# An antibody Fv against a Streptomyces acyl carrier protein

Let us begin with a phenylalanine. It sat on a helix of our target, an acyl carrier protein from Streptomyces, as an oily ring with acidic neighbours just a turn away. Every structure and binding outcome I will describe was computed by a predictive model, and none was measured.

Here is the target: MDARFTALLRPFLKHTGPDDLTLTPDTDLRALGVDSMQAIELLFAVEDTYGITLPDEELNDTTFATAGSLWRVIAAQLPEEAGERTDDGPVPAPGTGADGRATA

And here is the starting Fv: VH: EVQLVESGAEVKKPGSSVKVSCKASGGSFSSHYMSWVRQAPGQGLEWMGRISPLLDLIRYAQKFQGRVTITADESTSTAYMELSSLRSEDTAVYYCARGEEPYSPVPFAYWGQGTTVTVSS VL: QSALTQPASVSGSLGQSVTISCTGTSSDVGRYMIVSWYQQHPGKAPNLMIIDTTRASGVSNRFSGSKSGNTASLTISGLQAEDEADYYCSSRANPTETVFGGGTKLTVL

Folding the sequences together gives this model.
Amino acid sequence: MDARFTALLRPFLKHTGPDDLTLTPDTDLRALGVDSMQAIELLFAVEDTYGITLPDEELNDTTFATAGSLWRVIAAQLPEEAGERTDDGPVPAPGTGADGRATA
Amino acid sequence: EVQLVESGAEVKKPGSSVKVSCKASGGSFSSHYMSWVRQAPGQGLEWMGRISPLLDLIRYAQKFQGRVTITADESTSTAYMELSSLRSEDTAVYYCARGEEPYSPVPFAYWGQGTTVTVSS
Amino acid sequence: QSALTQPASVSGSLGQSVTISCTGTSSDVGRYMIVSWYQQHPGKAPNLMIIDTTRASGVSNRFSGSKSGNTASLTISGLQAEDEADYYCSSRANPTETVFGGGTKLTVL
Repeated sequence: MDARFTALLRPFLKHTGPDDLTLTPDTDLRALGVDSMQAIELLFAVEDTYGITLPDEELNDTTFATAGSLWRVIAAQLPEEAGERTDDGPVPAPGTGADGRATA
Repeated sequence: EVQLVESGAEVKKPGSSVKVSCKASGGSFSSHYMSWVRQAPGQGLEWMGRISPLLDLIRYAQKFQGRVTITADESTSTAYMELSSLRSEDTAVYYCARGEEPYSPVPFAYWGQGTTVTVSS
Repeated sequence: QSALTQPASVSGSLGQSVTISCTGTSSDVGRYMIVSWYQQHPGKAPNLMIIDTTRASGVSNRFSGSKSGNTASLTISGLQAEDEADYYCSSRANPTETVFGGGTKLTVL
């Protein structure tokens, strides 16, 4: 799971103790407060953040069960995101390869 | 209680730029989206763009791409919208607007009072 | 890019009900049909009334939202003089952009 996804996800979770919640792929989203309405809002936040549309067949309870199940569906929609983070080698575009996220 | 206070009215010449500010109070700033919406006289609402300081994410409506720049200053809890190459059709009231929840870019629960920008030669 | 279509105007008599429609023209807008509704009186900022089918905090129960297919509807029952205003729907146009409908002027007769 990349750092942008964990930053996006934290505001949706009902854990406000002095210790930051450590997010893992097994983190249970429902147990931490993501109900049906929160899942819709999380869907919109994901689609806005990554500039993607999640396939309708992935919009189900299994997808929103854990942080890992949601990330896996997101990662499958990203260009060049076939696994862990990757810097593409030669960039066809002539001058901008910095990735931390400028394509807003 | 969240309040959004915008900068004062502006009169501008065609070809110039305007920068409107929106100061937020009564809650966290960086964790919420701030949107900009304009309304020309006698016309409807038109979404211009939004910023999330939390995600370092900026989105512009296609119509304004290349002319609008949206920024935020977390230390002052202030968002800014700058519109360049002004034309008479940019005469409008410019609103900032914010959602209730930190994770939602919509709906717009809180609105600034509006900033009137008049572009005339 | 999709647009939201609203009637330009509607009217109703005091105490009656009116319905304002908001129709999306593409699958992106109609994906979940999550439409918000805003009331605007002359010279004032818009005011959030309905989120999808739920009233915003402090909004009279005379206001209700519904949806069917690609159309969301705002219904105002028991019309009062202060309901005379412009009404806007809003939704996502695509993954990154938000759009407003053209607005509907409500006249209370």

Numbering runs sequentially along each chain, without an antibody scheme. That phenylalanine was target Phe44, and light Tyr32, Ile34 and Arg92 lay against it. Of its acidic neighbours, target Glu47 faced the light chain and target Asp48 the heavy chain, which also reached a nonpolar patch around target Leu8 and Pro11. We will compare each variant with the incumbent, the best design up to that point.

## Heavy Arg50 to Thr

With heavy Arg50 to Thr applied, predicted binding was greatly reduced. This CDR-H2 arginine had formed a salt bridge with target Asp48, and with threonine the Fv could not be placed reliably. A short, neutral side chain presumably lacked both the reach and the charge for that carboxylate. The start remained the incumbent.

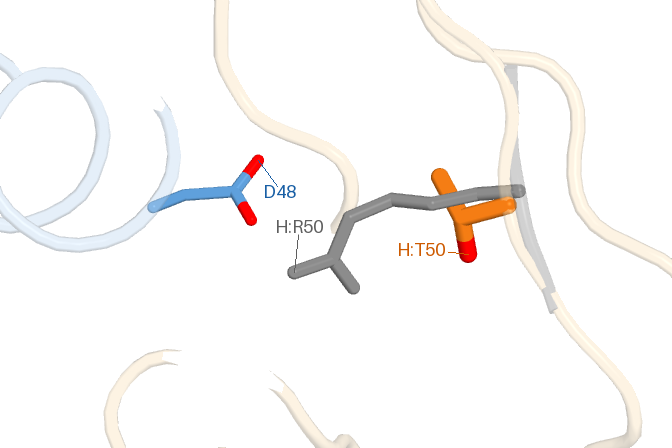
Heavy Arg50 to Thr beside target Asp48, with the variant laid onto the earlier pose, the old side chain gray, the new one orange and the target blue. Each close-up shows one of several predicted models, with close polar atoms joined by dashes; the description keeps to bonds found in a majority of the models.

## Light Thr96 to His

Next came light Thr96 to His, modelled as probably looser than the incumbent. The threonine, in CDR-L3, had only grazed target Asp48 and Gly51, yet histidine left the pose uncertain. Perhaps a ring was too bulky for this edge of the site. Threonine stayed.

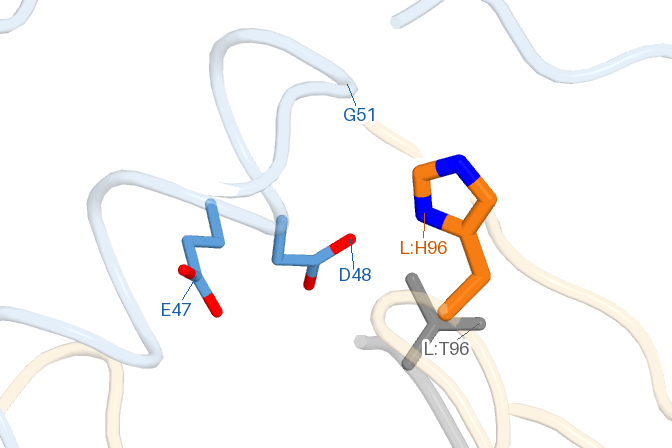
Light Thr96 to His, with target Glu47, Asp48 and Gly51.

## Heavy Tyr103 to Leu

As for heavy Tyr103 to Leu, predicted binding improved. In CDR-H3, tyrosine had rested on target Pro11. Leucine settled against target Leu8 and Phe12 instead, while heavy Leu54 picked up the proline. I would infer that a branched hydrocarbon suited this nonpolar helical patch better than a hydroxyl-bearing ring. This variant became the incumbent.

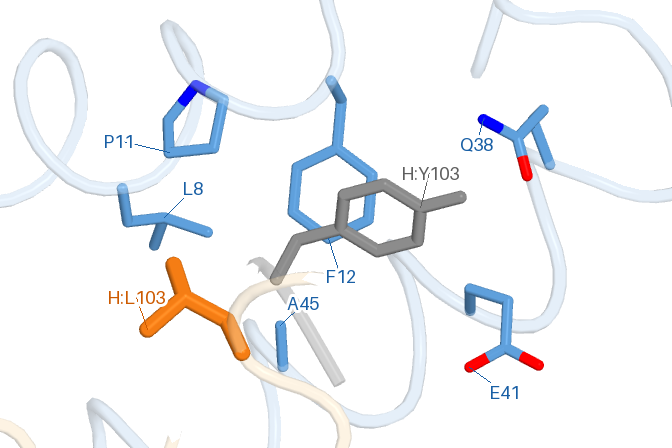
Heavy Tyr103 to Leu, with target residues including Leu8, Pro11 and Phe12.

## Heavy Arg50 to Trp

All told, the heavy Arg50 to Trp variant was predicted to bind far more weakly. The salt bridge to target Asp48 disappeared, tryptophan found no lasting partner, and the Fv took a different pose. A large neutral residue had now failed alongside a small one, which suggested that charge mattered here. Arginine was retained.

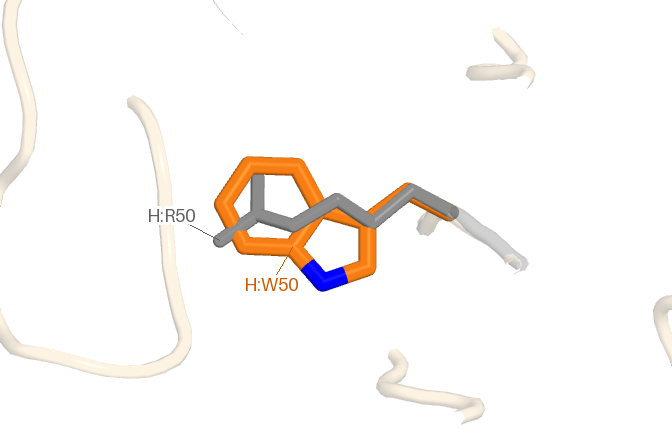
Heavy Arg50 to Trp, with the old binder laid onto the new pose and no target residue near enough to draw.

## Heavy Tyr33 to Phe

With heavy Tyr33 to Phe in place, computed binding was reduced. This CDR-H1 tyrosine had hydrogen-bonded to target Asp48, whereas phenylalanine merely brushed it. The pose shifted, and heavy Leu54 left target Pro11. The two side chains differ only by a hydroxyl, so its bond to the aspartate was probably worth having. The mutation was dropped.

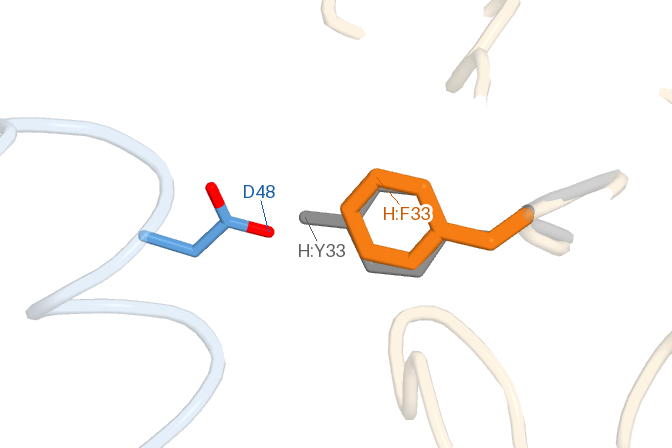
Heavy Tyr33 to Phe beside target Asp48, with the old binder laid onto the new pose.

## Heavy Val106 to Leu

Now consider heavy Val106 to Leu, predicted to be tighter than the incumbent. Neither residue at this CDR-H3 position kept a steady hold on the target, so the contacts did not explain the gain. The pose did shift, and leucine may have acted through the shape of the loop. The mutation was carried forward alongside heavy Leu103.

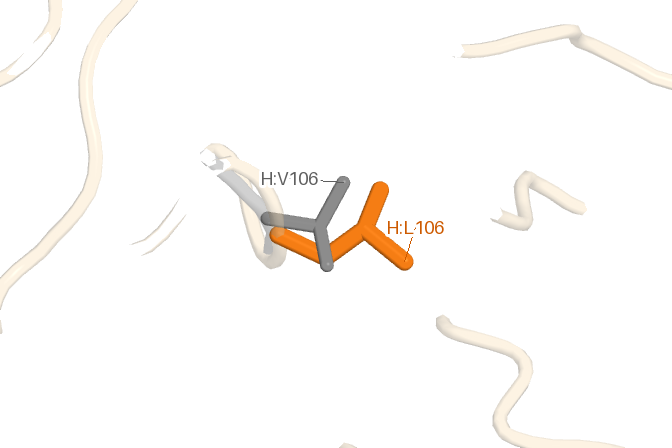
Heavy Val106 to Leu, with the old binder laid onto the new pose and no target residue within drawing range.

## Heavy Leu57 to Val

On the matter of heavy Leu57 to Val, predicted binding was essentially unaffected. In CDR-H2, leucine had leaned on target Asp48, while valine, in a shifted pose, leaned on target Thr49. Heavy Arg59 gained a hydrogen bond to that threonine's backbone, and heavy Leu103 replaced heavy Pro102 against target Pro11. These exchanges apparently balanced, and the incumbent kept its leucine.

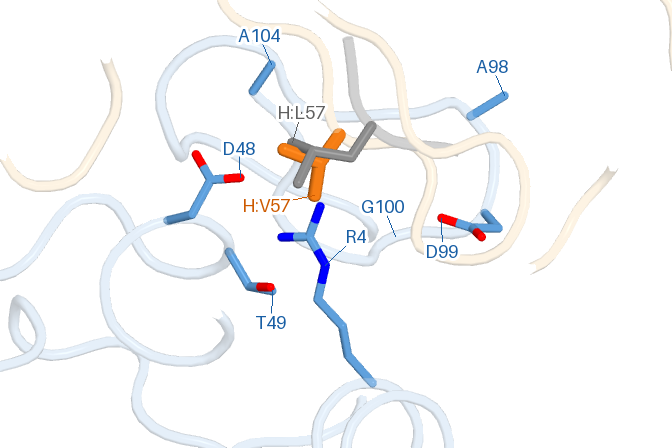
Heavy Leu57 to Val, with target residues including Arg4, Asp48 and Thr49.

## Heavy Leu57 to Lys

Overall, the heavy Leu57 to Lys variant was expected to bind more weakly. You might think lysine would be welcome near an aspartate. But where leucine had packed against target Asp48, lysine ended up close to target Arg4, and the like charges presumably repelled. The incumbent stood.

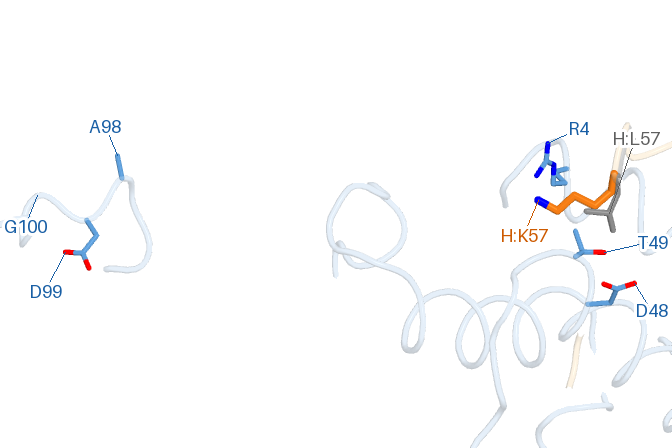
Heavy Leu57 to Lys, with target Arg4, Asp48 and Thr49 among the residues drawn.

## Heavy Leu57 to Tyr

With heavy Leu57 to Tyr applied, modelled binding fell sharply. Leucine's packing against target Asp48 gave way to a complex with no dependable pose, and the variant was set aside. Taken with valine and lysine, this suggested a position suited to a modest aliphatic side chain, with little room for a ring.

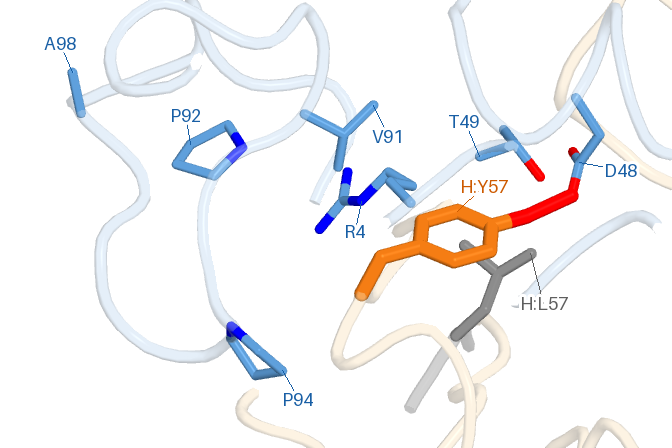
Heavy Leu57 to Tyr, with target residues including Arg4, Asp48 and Thr49.

## Heavy Leu103 to Tyr

Then came the reversal, heavy Leu103 to Tyr, computed as probably looser than the incumbent. Tyrosine kept leucine's contacts with target Leu8 and Phe12 and added target Pro11. Heavy Ser31 also reached that proline, heavy Glu101 hydrogen-bonded to target Gln38, and heavy Pro105 met target Phe44, although heavy Leu55 lost target Thr49.

Notice that a busier interface still ranked lower. The contacts alone did not account for that, but leucine had now been preferred in both directions, perhaps for its fit, and it stayed.

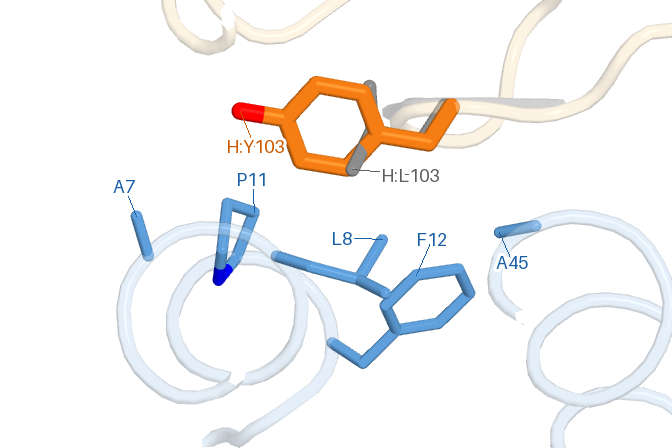
Heavy Leu103 to Tyr, with target Ala7, Leu8, Pro11, Phe12 and Ala45.

## Heavy Arg59 to Phe

In the case of heavy Arg59 to Phe, predicted binding suffered badly. This CDR-H2 arginine had held target Asp48 by a salt bridge and a hydrogen bond to its backbone. Phenylalanine could only lie against it.

As the pose shifted, heavy Leu57 lost that aspartate and light Pro95 lost target Glu47. Light Arg92 gained a salt bridge to target Asp48 and heavy Pro105 reached target Phe44, but these seemed poor compensation for the original polar grip. The incumbent was unchanged.

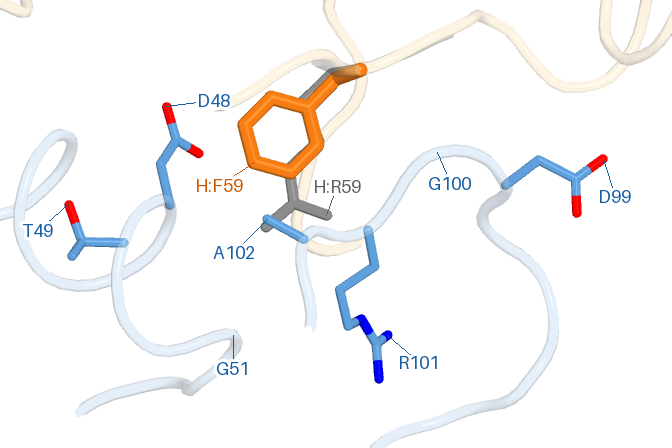
Heavy Arg59 to Phe, with target residues including Asp48, Thr49 and Gly51.

## Light Arg92 to Met

All told, the light Arg92 to Met variant was modelled as binding far more weakly. From CDR-L3, arginine had both packed against target Phe44 and formed a salt bridge with target Glu47. With methionine, no trustworthy pose emerged. Methionine is long and flexible but uncharged, so I suspect that packing alone was insufficient. Arginine remained.

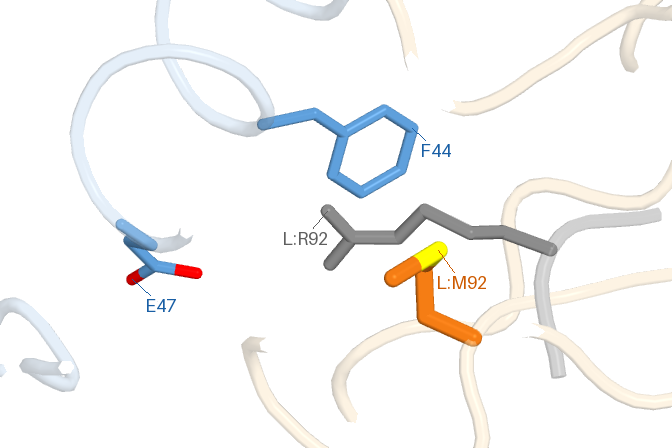
Light Arg92 to Met, with target Phe44 and Glu47.

## Light Thr96 to Gln

With light Thr96 to Gln introduced, predicted binding was reduced. Where threonine had skimmed target Asp48 and Gly51, glutamine pressed against the glycine, and heavy Arg59 gained a hydrogen bond to the backbone of target Thr49. Nothing in those contacts explained the loss, though histidine and glutamine together hinted that a smaller residue fitted better. Threonine was kept.

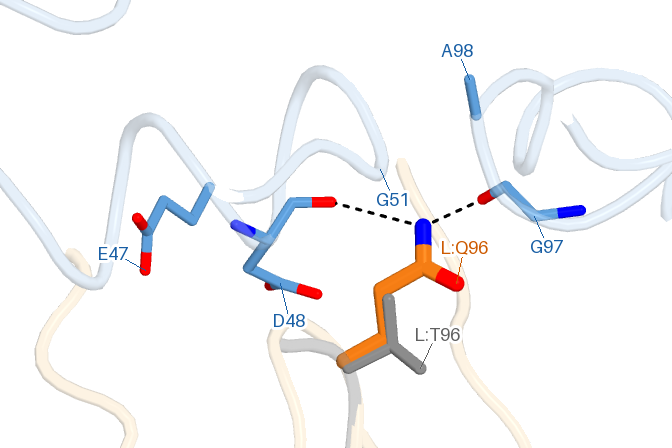
Light Thr96 to Gln, with target residues including Glu47, Asp48 and Gly51.

## Heavy Pro105 to Leu

That brings us to heavy Pro105 to Leu, modelled as probably tighter than the incumbent. The CDR-H3 proline had made no consistent contact, whereas leucine lay against target Phe44 and Asp48. Its neighbours joined in: heavy Ser104 hydrogen-bonded to target Glu41 and heavy Leu106 reached target Phe44, while heavy Leu55 let go of target Thr49.

Leucine likely helped bury the phenylalanine, and removing proline's backbone constraint may have let the loop settle along the helix. This variant became the incumbent.

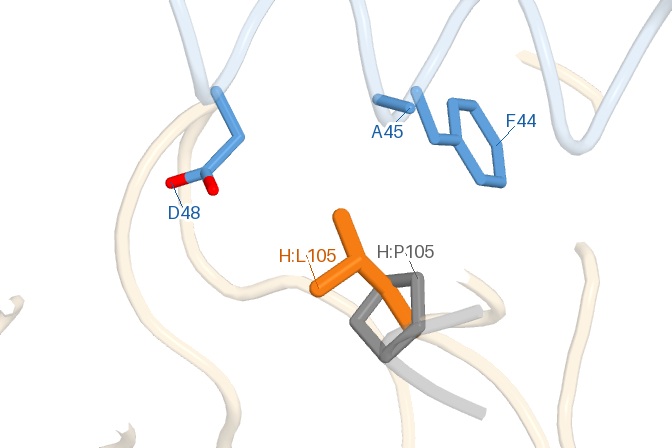
Heavy Pro105 to Leu, with target Phe44, Ala45 and Asp48.

## Heavy Leu57 to Val, alongside heavy Leu105

As for heavy Leu57 to Val in this background, predicted binding was again about the same. Leucine had touched target Asp48 and Thr49, and valine kept only the threonine. Heavy Arg59 gained a hydrogen bond to that residue's backbone, but heavy Tyr33 lost its bond to target Asp48 and heavy Pro102 left target Pro11. The trade appeared even, and leucine stayed.

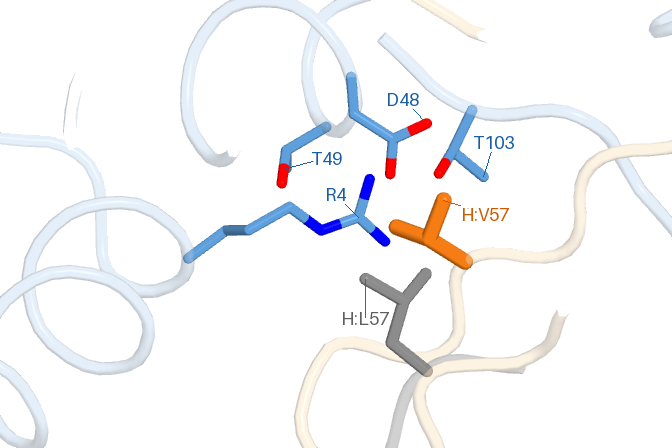
Heavy Leu57 to Val, with target Arg4, Asp48, Thr49 and Thr103.

## Light Arg92 to Asn

On balance, the light Arg92 to Asn variant was predicted to bind much more weakly. The salt bridge to target Glu47 vanished, packing against target Phe44 dwindled to a faint touch, and the pose moved. Since neither polar asparagine nor nonpolar methionine could substitute, this position seemed to need length and positive charge together. The mutation was not kept.

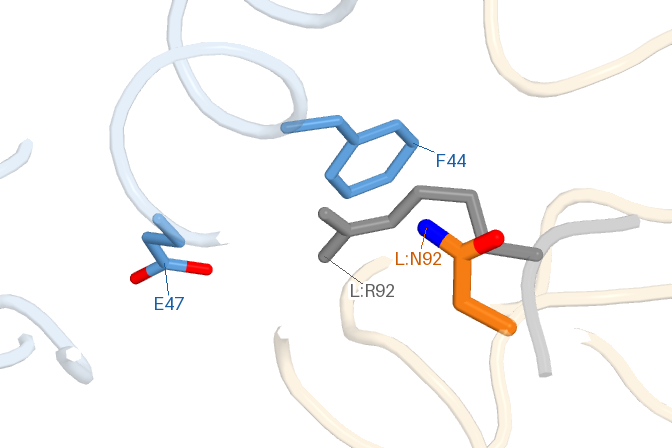
Light Arg92 to Asn, with target Phe44 and Glu47.

## What this target asked of a binder

The best design combined heavy Tyr103 to Leu, heavy Pro105 to Leu and heavy Val106 to Leu. It was predicted to bind far better than the start, with a confidently modelled interface.

Here is its sequence: VH: EVQLVESGAEVKKPGSSVKVSCKASGGSFSSHYMSWVRQAPGQGLEWMGRISPLLDLIRYAQKFQGRVTITADESTSTAYMELSSLRSEDTAVYYCARGEEPLSLLPFAYWGQGTTVTVSS VL: QSALTQPASVSGSLGQSVTISCTGTSSDVGRYMIVSWYQQHPGKAPNLMIIDTTRASGVSNRFSGSKSGNTASLTISGLQAEDEADYYCSSRANPTETVFGGGTKLTVL

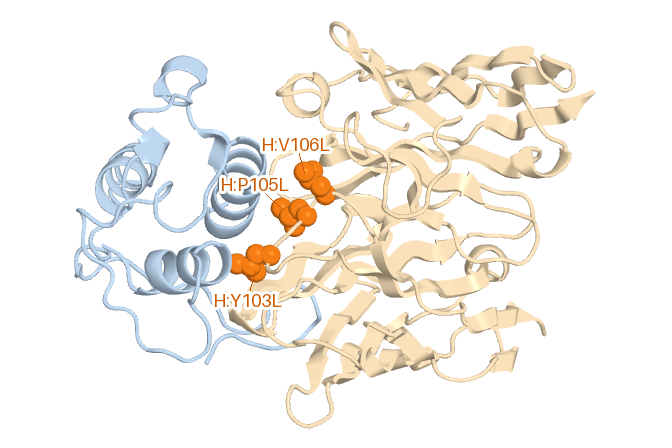
The whole final complex, with the target pale blue, the binder pale orange and the side chains that differ from the start as orange spheres.

So what should you take home? At the target's acidic residues, the predictions favored long, positive side chains: heavy Arg50 and Arg59 for target Asp48, supported by the hydroxyl of heavy Tyr33, and light Arg92 for target Glu47. Light Arg31 also paired with target Glu47 and Asp56, though it was never varied.

On the nonpolar surfaces, they favored leucines in CDR-H3. Heavy Leu103 covered target Leu8, Pro11 and Phe12, while heavy Leu105 and Leu106 joined light Tyr32, Ile34 and Arg92 around target Phe44. Heavy position 57 accepted leucine or valine, and light position 96 did best with threonine.

The predictions argued against trading the tested arginines for neutral residues, putting a positive charge near target Arg4, placing tyrosine at heavy position 57 or 103, or enlarging light Thr96. Above all, they favored a binder that covered the phenylalanine we began with while giving its acidic neighbours charged and hydrogen-bonding partners.